# Reshaping a Nanobody Against the DjlA N-Terminal Domain

The target was the N-terminal domain of the co-chaperone DjlA from the bacterium *Sandaracinus amylolyticus*. DjlA belongs to the J-domain proteins, which work as partners of the chaperone DnaK.

Target sequence: MLDDRLTADERRALLFLMTSVALADGKLSDSEVRFVQRLALPVGIEVGELLAMVDEAHEGELCARLARPVAARIAVLELLRLAHVDDVYTHVEEAAIHELATRLGVDLARVEKLESWVRREWQLLSEGRRLVDEG

The binder was a nanobody, a single antibody domain that reaches its target mostly through three loops, CDR1 to CDR3. Residues in both chains are numbered sequentially along the sequences shown.

Starting binder sequence: DVQLVESGGGLVQPGGSLRLSCAASESIASIKVMAWYRQGPGEQRELVAVITDKGRAYYADSVKGRFTISRDNAKNMVYLLMSNLRPEDTAVYYCNRFNKEPWGQGTQVTVSS

This is the structural model for those sequences.
Amino acid sequence: MLDDRLTADERRALLFLMTSVALADGKLSDSEVRFVQRLALPVGIEVGELLAMVDEAHEGELCARLARPVAARIAVLELLRLAHVDDVYTHVEEAAIHELATRLGVDLARVEKLESWVRREWQLLSEGRRLVDEG
Amino acid sequence: DVQLVESGGGLVQPGGSLRLSCAASESIASIKVMAWYRQGPGEQRELVAVITDKGRAYYADSVKGRFTISRDNAKNMVYLLMSNLRPEDTAVYYCNRFNKEPWGQGTQVTVSS
């Protein structure tokens, strides 16, 4: 898992960023909540805690904790995976992630490569599911 | 464990309003997140609204603008004010500590003409 290459502090910062993005369009998605919970649970963080504290989290401070180049790239990747979790990637989500990527120092060309990878990941998972389900 | 009892459901015409109540068996002041869920016939339970201990609320897209969640920590109550109800809002509504056991029995809301 790429997120296991993050320090505990980096992982916590990423979880708050992900929660902020999930709530940014004014919607609350069960799929996004479950995605965040799967990443939070192994490190002993409850999603309810993230939801309760997201308004107190400062985006600049969170991005600063992810300043290590590999951590920043992993953060953008996980934000992209979150945005694709319920089959709809909106212009609002794309704009928010591109803005965050800029603050994290990840250029647009790299963001596009990471997004292409996320789409291929979903294609492979979908193919595998079809092969299991076909009979 | 905190016991939660939902009430206030009923039969209502499309466009109507209802206020659901959730009574907690102990103080909710320290509970970070309270939520309403609903489950329609043959469907999975889905999240409807969330309210934090600081009073911030978040809503599912399908109910945003029509439903209002609130909490009264002094009375250990959580409320869901539902307005402009539609047939697709028909469900059993549950109050919860954000998807944690135990679940209450819920309160039935039926929107029918």
């Amino acid at each position: 898992m790429l997120d296991d290459r993050l320090t505990a502090d980096e992982r916590r910062a990423l979880l708050f960023l992900m929660t902020s993005v999930a709530l940014a369009d004014g919607k609350l998605s069960d799929s996004e909540v479950r995605f965040v919970q799967r990443l939070a649970l192994p490190v002993g963080i409850e999603v309810g805690e993230l939801l309760a504290m997201v308004d107190e989290a400062h985006e600049g401070e969170l991005c600063a904790r992810l300043a290590r180049p590999v951590a920043a790239r992993i953060a953008v990747l996980e934000l992209l995976r979150l945005a694709h979790v319920d089959d709809v990637y909106t212009h609002v989500e794309e704009a928010a992630i591109h803005e965050l990527a800029t603050r994290l120092g990840v250029d647009l060309a790299r963001v596009e490569k990471l997004e292409s990878w996320v789409r291929r990941e979903w294609q492979l998972l979908s193919e595998g599911r079809r092969l299991v389900d076909e009979g | 464990d905190v016991q939660l009892v939902e009430s206030g459901g009923g039969l209502v015409q499309p466009g109507g309003s209802l206020r659901l109540s959730c009574a907690a068996s102990e103080s909710i002041a320290s509970i970070k997140v309270m939520a309403w869920y609903r489950q329609g016939p043959g469907e999975q339970r889905e999240l409807v609204a969330v309210i934090t201990d600081k009073g911030r609320a978040y809503y599912a897209d399908s109910v945003k603008g029509r439903f209002t969640i609130s909490r009264d920590n002094a009375k250990n109550m959580v409320y869901l004010l539902m307005s402009n109800l539609r047939p697709e809002d028909t469900a059993v509504y549950y109050c919860n500590r954000f998807n944690k056991e135990p679940w209450g029995q819920g309160t039935q809301v039926t929107v029918s003409s």

Every structure and every binding outcome here was computed; none was measured.

The site combined greasy and charged features. Helices supplied Leu23, Val47, Gly48, Leu51, Ala52, Asp55 and Glu56, while loops supplied Gly26, Lys27, Leu28 and Glu46. In the starting model, the binder's Phe98 (CDR3) sat against the target's Val47 and Leu51, Val33 (CDR1) against Gly48 and Ala52, and Tyr58 (CDR2) against Leu23. Lys54, Arg56 and Lys100 formed salt bridges with Glu56, Asp55 and Glu46. Each step below tested one or more swaps against the running best, the strongest predicted design up to that point.

## Step 1: K54S + Y58L

The binder was changed by K54S + Y58L, both in CDR2. What followed for binding was a predicted impairment, and the running best stayed as it was. Lys54 had paired with the target's Glu56, and Tyr58 had rested on Leu23. The variant could not be placed reliably, so its new contacts are unknown. Serine carries no charge to offer Glu56, which probably hurt, but the share owed to each swap is unknown.

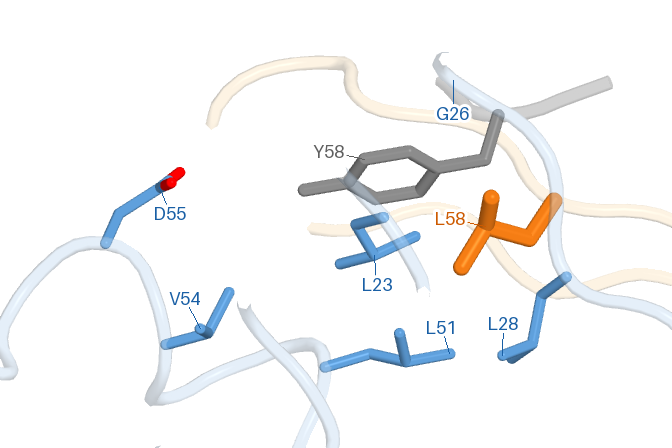
Y58L in close-up, with the old side chain in gray, the new one in orange and the target's residues, including Leu23, Leu28 and Leu51, in blue. The close-ups each come from a single predicted structure, whose polar contacts are dashed; the discussion ignores those that don't recur across predictions.

## Step 2: Y58W

Checked in silico, Y58W looked like a binder downgrade, and it was set aside. This swap stood alone, so the predicted loss belongs to position 58. Tyr58 had covered the target's Leu23; no trustworthy pose emerged for the tryptophan. Trp is aromatic too, but larger, and its extra bulk may have been hard to accommodate beside Leu23.

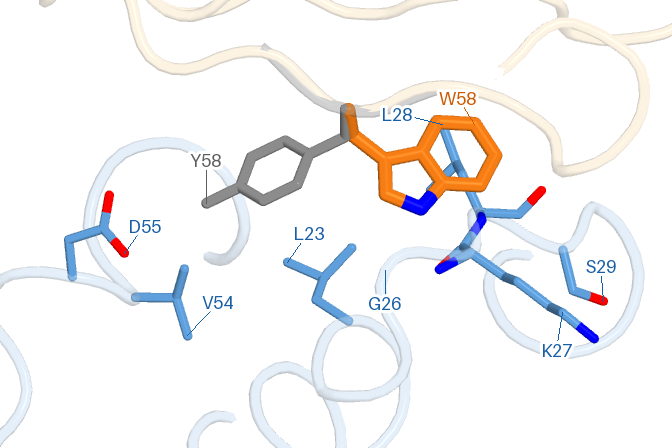
Y58W laid onto the earlier design's pose, near the target's Leu23, Lys27 and Leu28.

## Step 3: V33M

Within the binder, the V33M change decreased its predicted affinity for the target, so valine was kept. Val33, in CDR1, had nestled against the target's Gly48 and Ala52, two very small residues. The model gave no dependable position for Met33. Methionine is also hydrophobic, so size is the likelier problem: a longer side chain may not have fitted here.

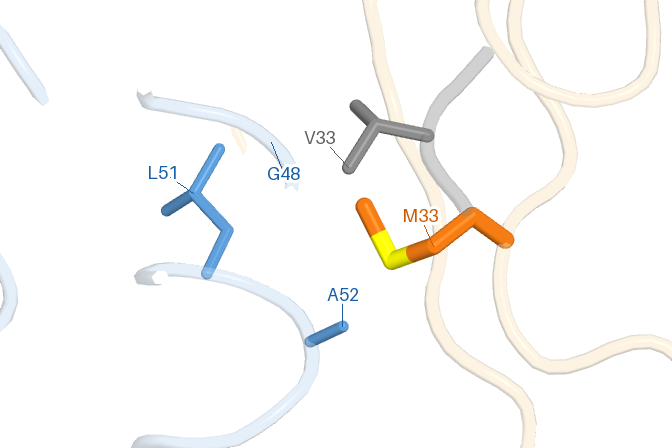
V33M in close-up, with the target's Gly48, Leu51 and Ala52.

## Step 4: Y59V + F98I

In the model, Y59V + F98I rendered the binder less sticky toward the target, and neither swap was carried forward. Tyr59, in CDR2, had joined the target's Leu28 backbone to backbone. Phe98, in CDR3, had lain on Val47 and Leu51. How the variant would sit remained unclear. Isoleucine is greasy but lacks an aromatic ring, which may have weakened the cover over Val47 and Leu51; the part played by Y59V cannot be separated.

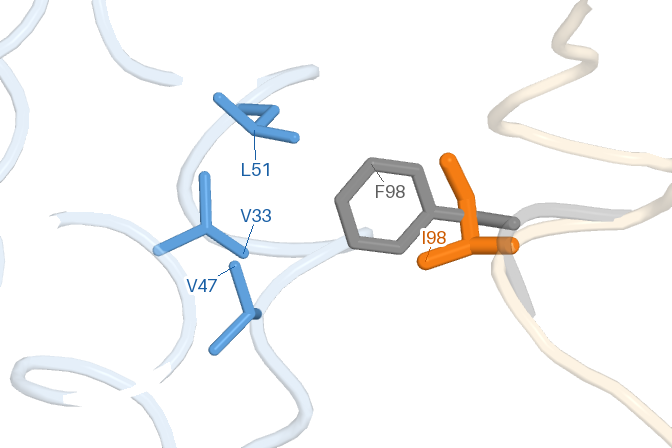
F98I laid onto the earlier design's pose, beside the target's Val33, Val47 and Leu51.

## Step 5: Y58T + K100H

Y58T + K100H, and its consequence for complex formation with the target: a predicted loss. The running best was unchanged. Tyr58 had packed against the target's Leu23, while Lys100, in CDR3, had formed a salt bridge with Glu46. No firm pose was found for the pair. Threonine is small and partly polar, so it probably covered Leu23 poorly. Histidine is also less reliably charged than lysine, and the two effects were not told apart.

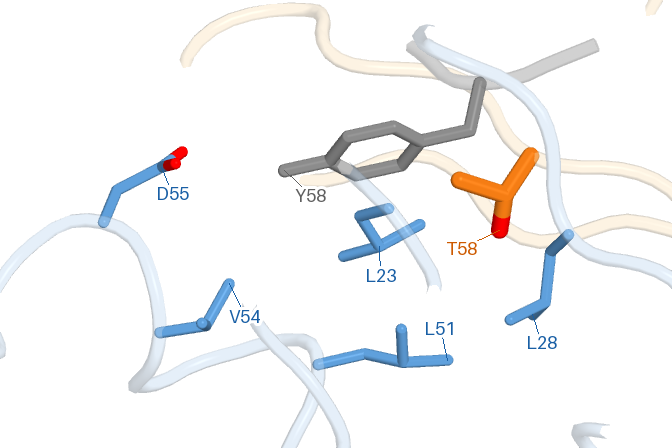
Y58T in close-up, with the target's Leu23, Leu28 and Leu51 among the residues drawn.

## Step 6: Y58F

The binder was changed by Y58F. What followed for binding was a predicted enhancement, and the swap was carried forward. Tyr58 had touched the target's Leu23; Phe58 reached both Leu23 and Leu28. The binder's Lys64 lost its hydrogen bond to the backbone of Gly26, yet the design still came out ahead. Phe is Tyr without the polar hydroxyl, and that greasier ring probably suited the two leucines better.

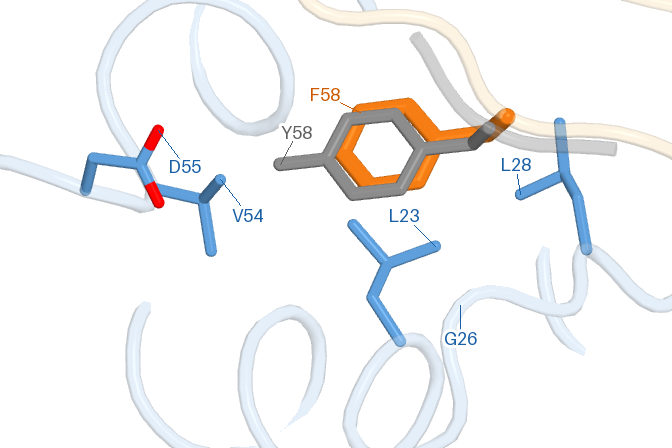
Y58F in close-up, with the target's Leu23, Gly26 and Leu28 among the residues drawn.

## Step 7: F98L + N99D

Checked in silico, F98L + N99D looked like a binder upgrade, and both CDR3 swaps joined the running best. The contacts do not readily explain this predicted gain. Phe98 had by then covered the target's Val33, Val47, Gly48 and Leu51, whereas Leu98 kept only Val47. Residue 99 had no lasting contact before or after. Elsewhere, the binder's Lys54 gained a hydrogen bond to the backbone of Ala52. Which swap helped was not resolved.

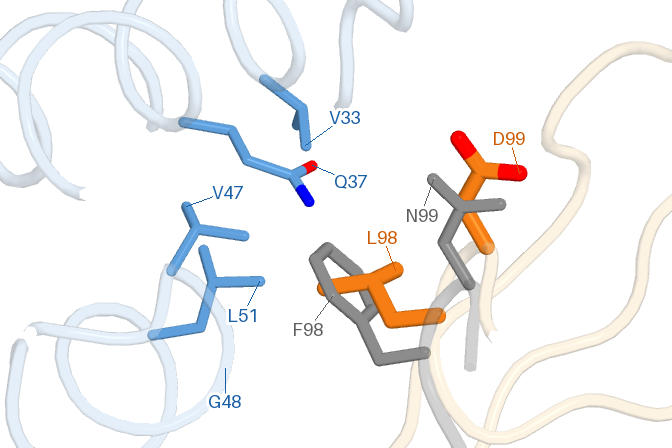
F98L + N99D in close-up, with the target's Val33, Gln37, Val47, Gly48 and Leu51.

## Step 8: T52F + R56H

Within the binder, the T52F + R56H change greatly decreased its predicted affinity for the target, and the running best stood. Both positions lie in CDR2. Thr52 had sat on the target's Ala52, and Arg56 had formed a salt bridge with Asp55. The new side chains could not be positioned with confidence. Phenylalanine is much larger than threonine, so crowding near Ala52 is a plausible cause, though a weakened charge pair with Asp55 could also have contributed.

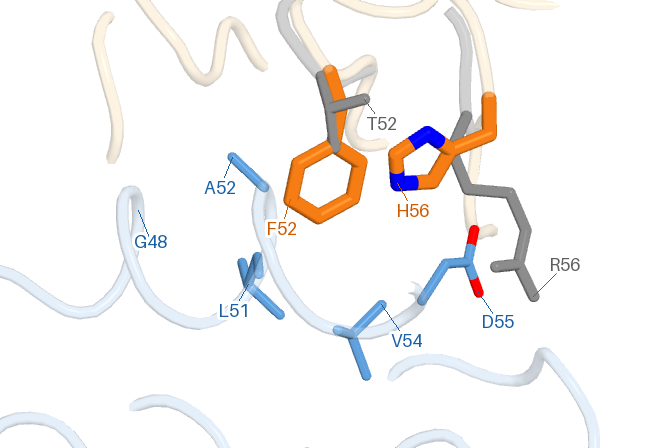
T52F + R56H laid onto the earlier design's pose, near the target's Gly48, Leu51, Ala52 and Asp55.

## Step 9: T52Y

In the model, T52Y rendered the binder far less sticky toward the target, and threonine was retained. Here position 52 changed alone, so the large predicted loss can be assigned to it. Thr52 had packed against the target's Ala52; where Tyr52 would go was uncertain. As tyrosine is far bulkier than threonine, this probably reflects a lack of room.

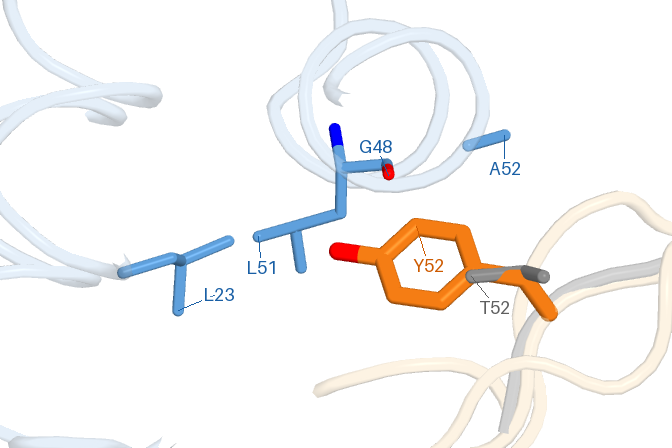
T52Y laid onto the earlier design's pose, near the target's Leu23, Gly48, Leu51 and Ala52.

## Step 10: K32Y + V33A + R97N

K32Y + V33A + R97N, and its consequence for complex formation with the target: a predicted gain. All three swaps were carried forward. In CDR1, Lys32 had touched only the target's Ala52, whereas Tyr32 spread over Gly48, Glu49 and Ala52. Ala33 kept the contact with Gly48 that Val33 had made. Residue 97, in CDR3, had no steady contact either way. The binder's Thr52 and Phe58 also gained contact with Leu51, and Arg45 gained a backbone hydrogen bond to Arg34. The broad aromatic ring at 32 may have helped, but no swap can claim the gain alone.

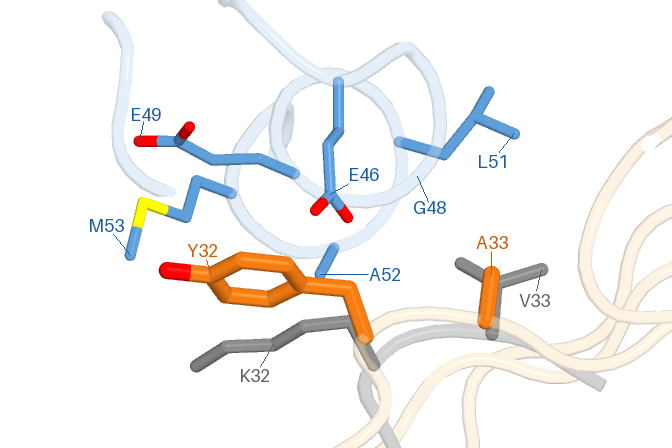
K32Y + V33A in close-up, with the target's Gly48, Glu49 and Ala52 among the residues drawn.

## Step 11: Y32R + Y59W

The binder was changed by Y32R + Y59W. What followed for binding was a predicted impairment, so both tyrosines stayed. The direct contacts survived: Arg32 still lay on the target's Gly48, Glu49 and Ala52, and Trp59 kept its backbone pairing with Leu28. The losses were nearby. Lys54 and Lys64 gave up hydrogen bonds to the backbones of Ala52 and Gly26, and Phe58 left Leu51. Trp's extra size may have disturbed its CDR2 neighbors, though Y32R could share the blame.

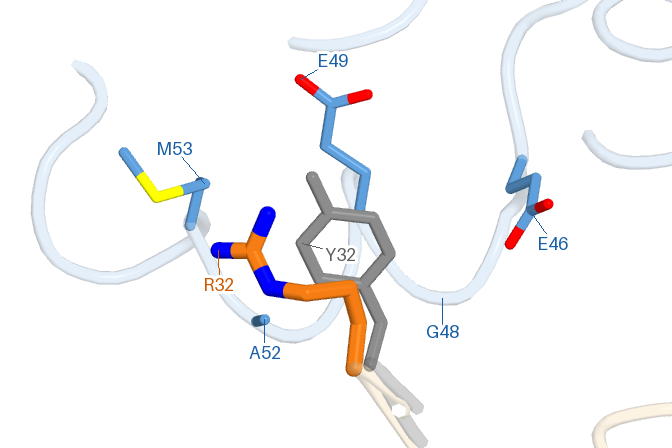
Y32R in close-up, with the target's Glu46, Gly48, Glu49 and Ala52 among the residues drawn.

## Step 12: A33L + F58Y + Y59D

Checked in silico, A33L + F58Y + Y59D looked like a severe binder downgrade, and none of it was kept. Ala33 had rested on the target's Gly48, Phe58 on Leu23, Leu28 and Leu51, and residue 59 had paired with the backbone of Leu28. No reliable arrangement was predicted for the triple variant. F58Y returned a polar hydroxyl to a greasy pocket, a likely handicap, but the three effects cannot be divided.

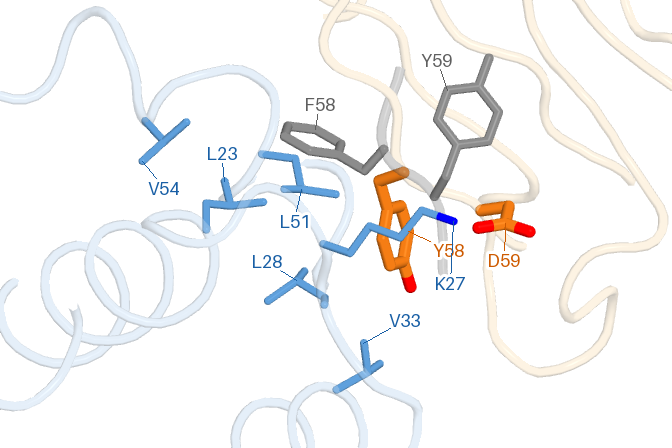
F58Y + Y59D in close-up, with the target's Leu23, Lys27, Leu28 and Leu51 among the residues drawn.

## Step 13: L98G

Within the binder, the L98G change greatly decreased its predicted affinity for the target, and leucine remained. Leu98 had packed on the target's Val47 and made a backbone hydrogen bond to Gln37. The glycine variant had no clear pose. Glycine has no side chain with which to cover Val47, which probably explains much of this loss, and here no second swap clouds the reading.

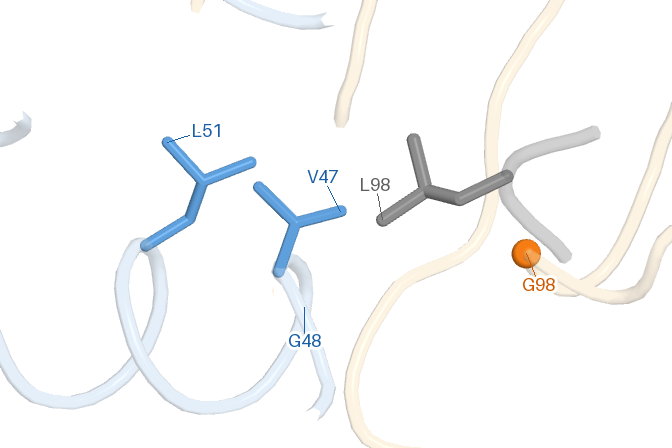
L98G laid onto the earlier design's pose, near the target's Val47, Gly48 and Leu51.

## Step 14: Y32F

In the model, Y32F rendered the binder no more or less sticky toward the target, and the running best kept its tyrosine. Phe32 covered the same target residues, Gly48, Glu49 and Ala52. Two hydrogen bonds elsewhere disappeared, from Arg45 to Arg34 and from Lys54 to the backbone of Ala52, without a visible predicted cost. The aromatic ring, shared by both residues, probably matters more at 32 than the hydroxyl.

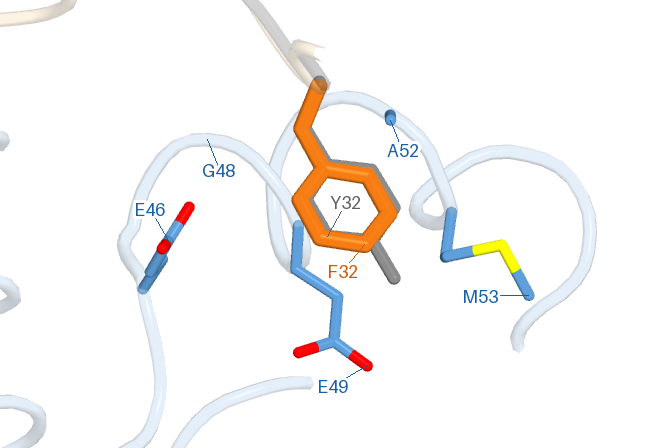
Y32F in close-up, with the target's Gly48, Glu49 and Ala52 among the residues drawn.

## Step 15: R56T + D99A

R56T + D99A, and its consequence for complex formation with the target: a predicted loss. Neither swap was kept. Arg56 had held a salt bridge with the target's Asp55, and Asp99, by now engaged, had held one with Arg34. Thr56 and Ala99 made no steady contact. Both replacements are uncharged, so the loss of two charge pairs is the likely reason, with their separate weights unknown.

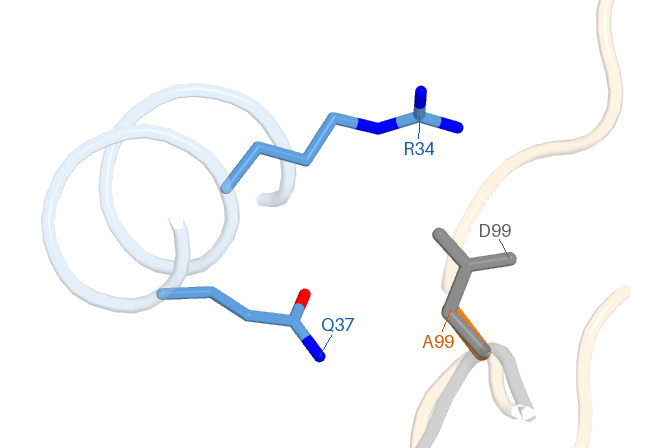
D99A in close-up, with the target's Arg34 and Gln37.

## Step 16: V50R + D99L

The binder was changed by V50R + D99L. What followed for binding was a large predicted impairment, and the running best held. Val50, in CDR2, had packed on the target's Leu28, and Asp99 had paired with Arg34. The variant's placement was not dependable. The swaps put a charge where a greasy contact had been and a greasy residue where a charge had been, a probable double mismatch that leaves their shares unresolved.

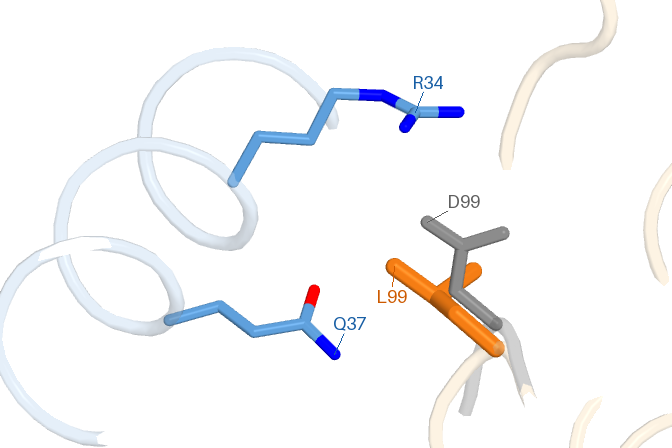
D99L laid onto the earlier design's pose, near the target's Arg34 and Gln37.

## Step 17: Y59F + L98F

Checked in silico, Y59F + L98F looked like a binder upgrade, and both swaps entered the running best. Phe59 kept the backbone pairing with the target's Leu28. Phe98 kept its backbone hydrogen bond to Gln37 and its hold on Val47, and added Gly48 and Leu51. Val50 also gained Leu51, while Thr52 lost it and Lys54 lost its bond to Ala52. The larger ring at 98 probably helped by covering more surface, though Y59F may have contributed.

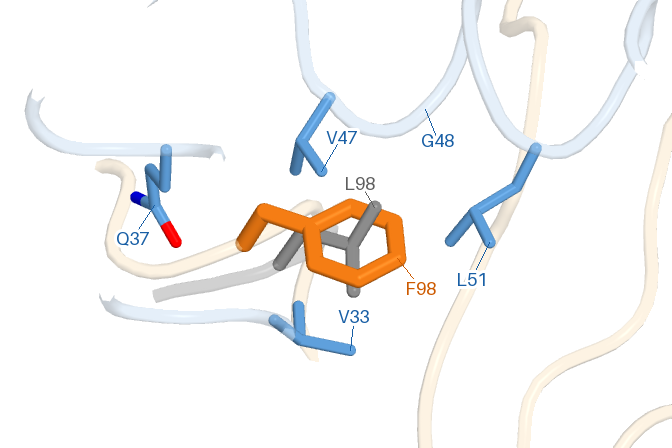
L98F in close-up, with the target's Val33, Gln37, Val47, Gly48 and Leu51.

## Step 18: Y32K + A33F + F58Y

Within the binder, the Y32K + A33F + F58Y change greatly decreased its predicted affinity for the target, and it was rejected. Tyr32 had covered the target's Gly48, Glu49 and Ala52, Ala33 had touched Gly48, and Phe58 had packed on Leu23, Leu28 and Leu51. The model could not settle the variant's pose. Phe33 is far larger than alanine and may have crowded Gly48, but the other two swaps could be equally responsible.

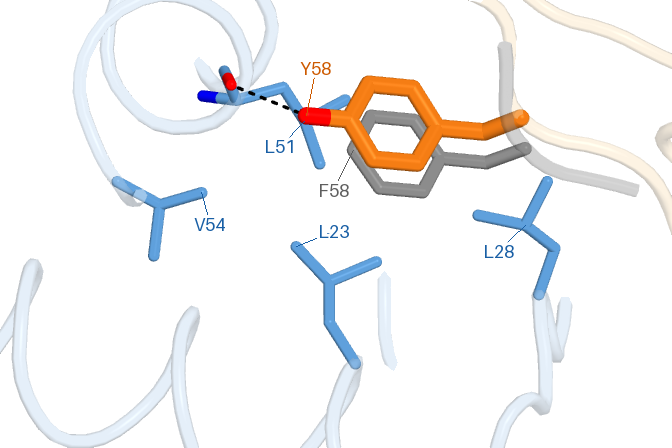
F58Y in close-up, with the target's Leu23, Leu28, Leu51 and Val54.

## The Final Design

The design from step 17 was the best overall, and it was predicted to bind far better than the starting nanobody. It differed from the start by K32Y, V33A, Y58F, Y59F, R97N and N99D; position 98 had returned to its original phenylalanine.

Final binder sequence: DVQLVESGGGLVQPGGSLRLSCAASESIASIYAMAWYRQGPGEQRELVAVITDKGRAFFADSVKGRFTISRDNAKNMVYLLMSNLRPEDTAVYYCNNFDKEPWGQGTQVTVSS

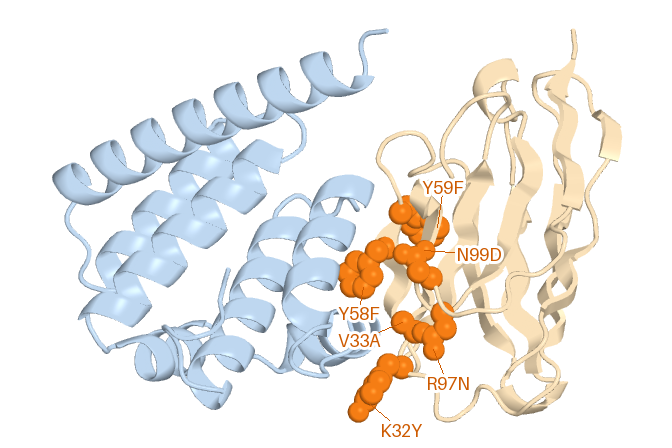
The whole final complex, with the target in pale blue, the binder in pale orange and the side chains that differ from the start as orange spheres.

## What This Target Wants from a Binder

The predictions favor a greasy, aromatic center ringed by matched charges. Position 58 gives the clearest lesson: Phe suits the target's Leu23, Leu28 and Leu51, and it beat Tyr when tested alone, whereas Trp fell short of Tyr. Position 98 needs a side chain that covers Val47. Phe and Leu both served, and Gly alone was very costly. At 32, an aromatic ring over Gly48, Glu49 and Ala52 is favored, with or without a hydroxyl.

Size matters where CDR1 and CDR2 meet small target residues. Thr52 should stay small beside Ala52, since Tyr alone caused a large predicted loss. Position 33 also appears to prefer a small residue near Gly48: Met alone did worse than Val, and Ala was part of a winning set. At 59, Phe is the favored choice, though it was only tested alongside other swaps.

Charges should answer their partners: Arg56 to Asp55, Asp99 to Arg34 and Lys100 to Glu46. Swaps that removed these charges accompanied predicted losses, but always in combination, so their individual worth is uncertain. Val50 is best left greasy against Leu28 and Leu51, with the same caution. The predictions advise against bulk at 33 and 52, a missing side chain at 98, and polar or oversized replacements for Phe58.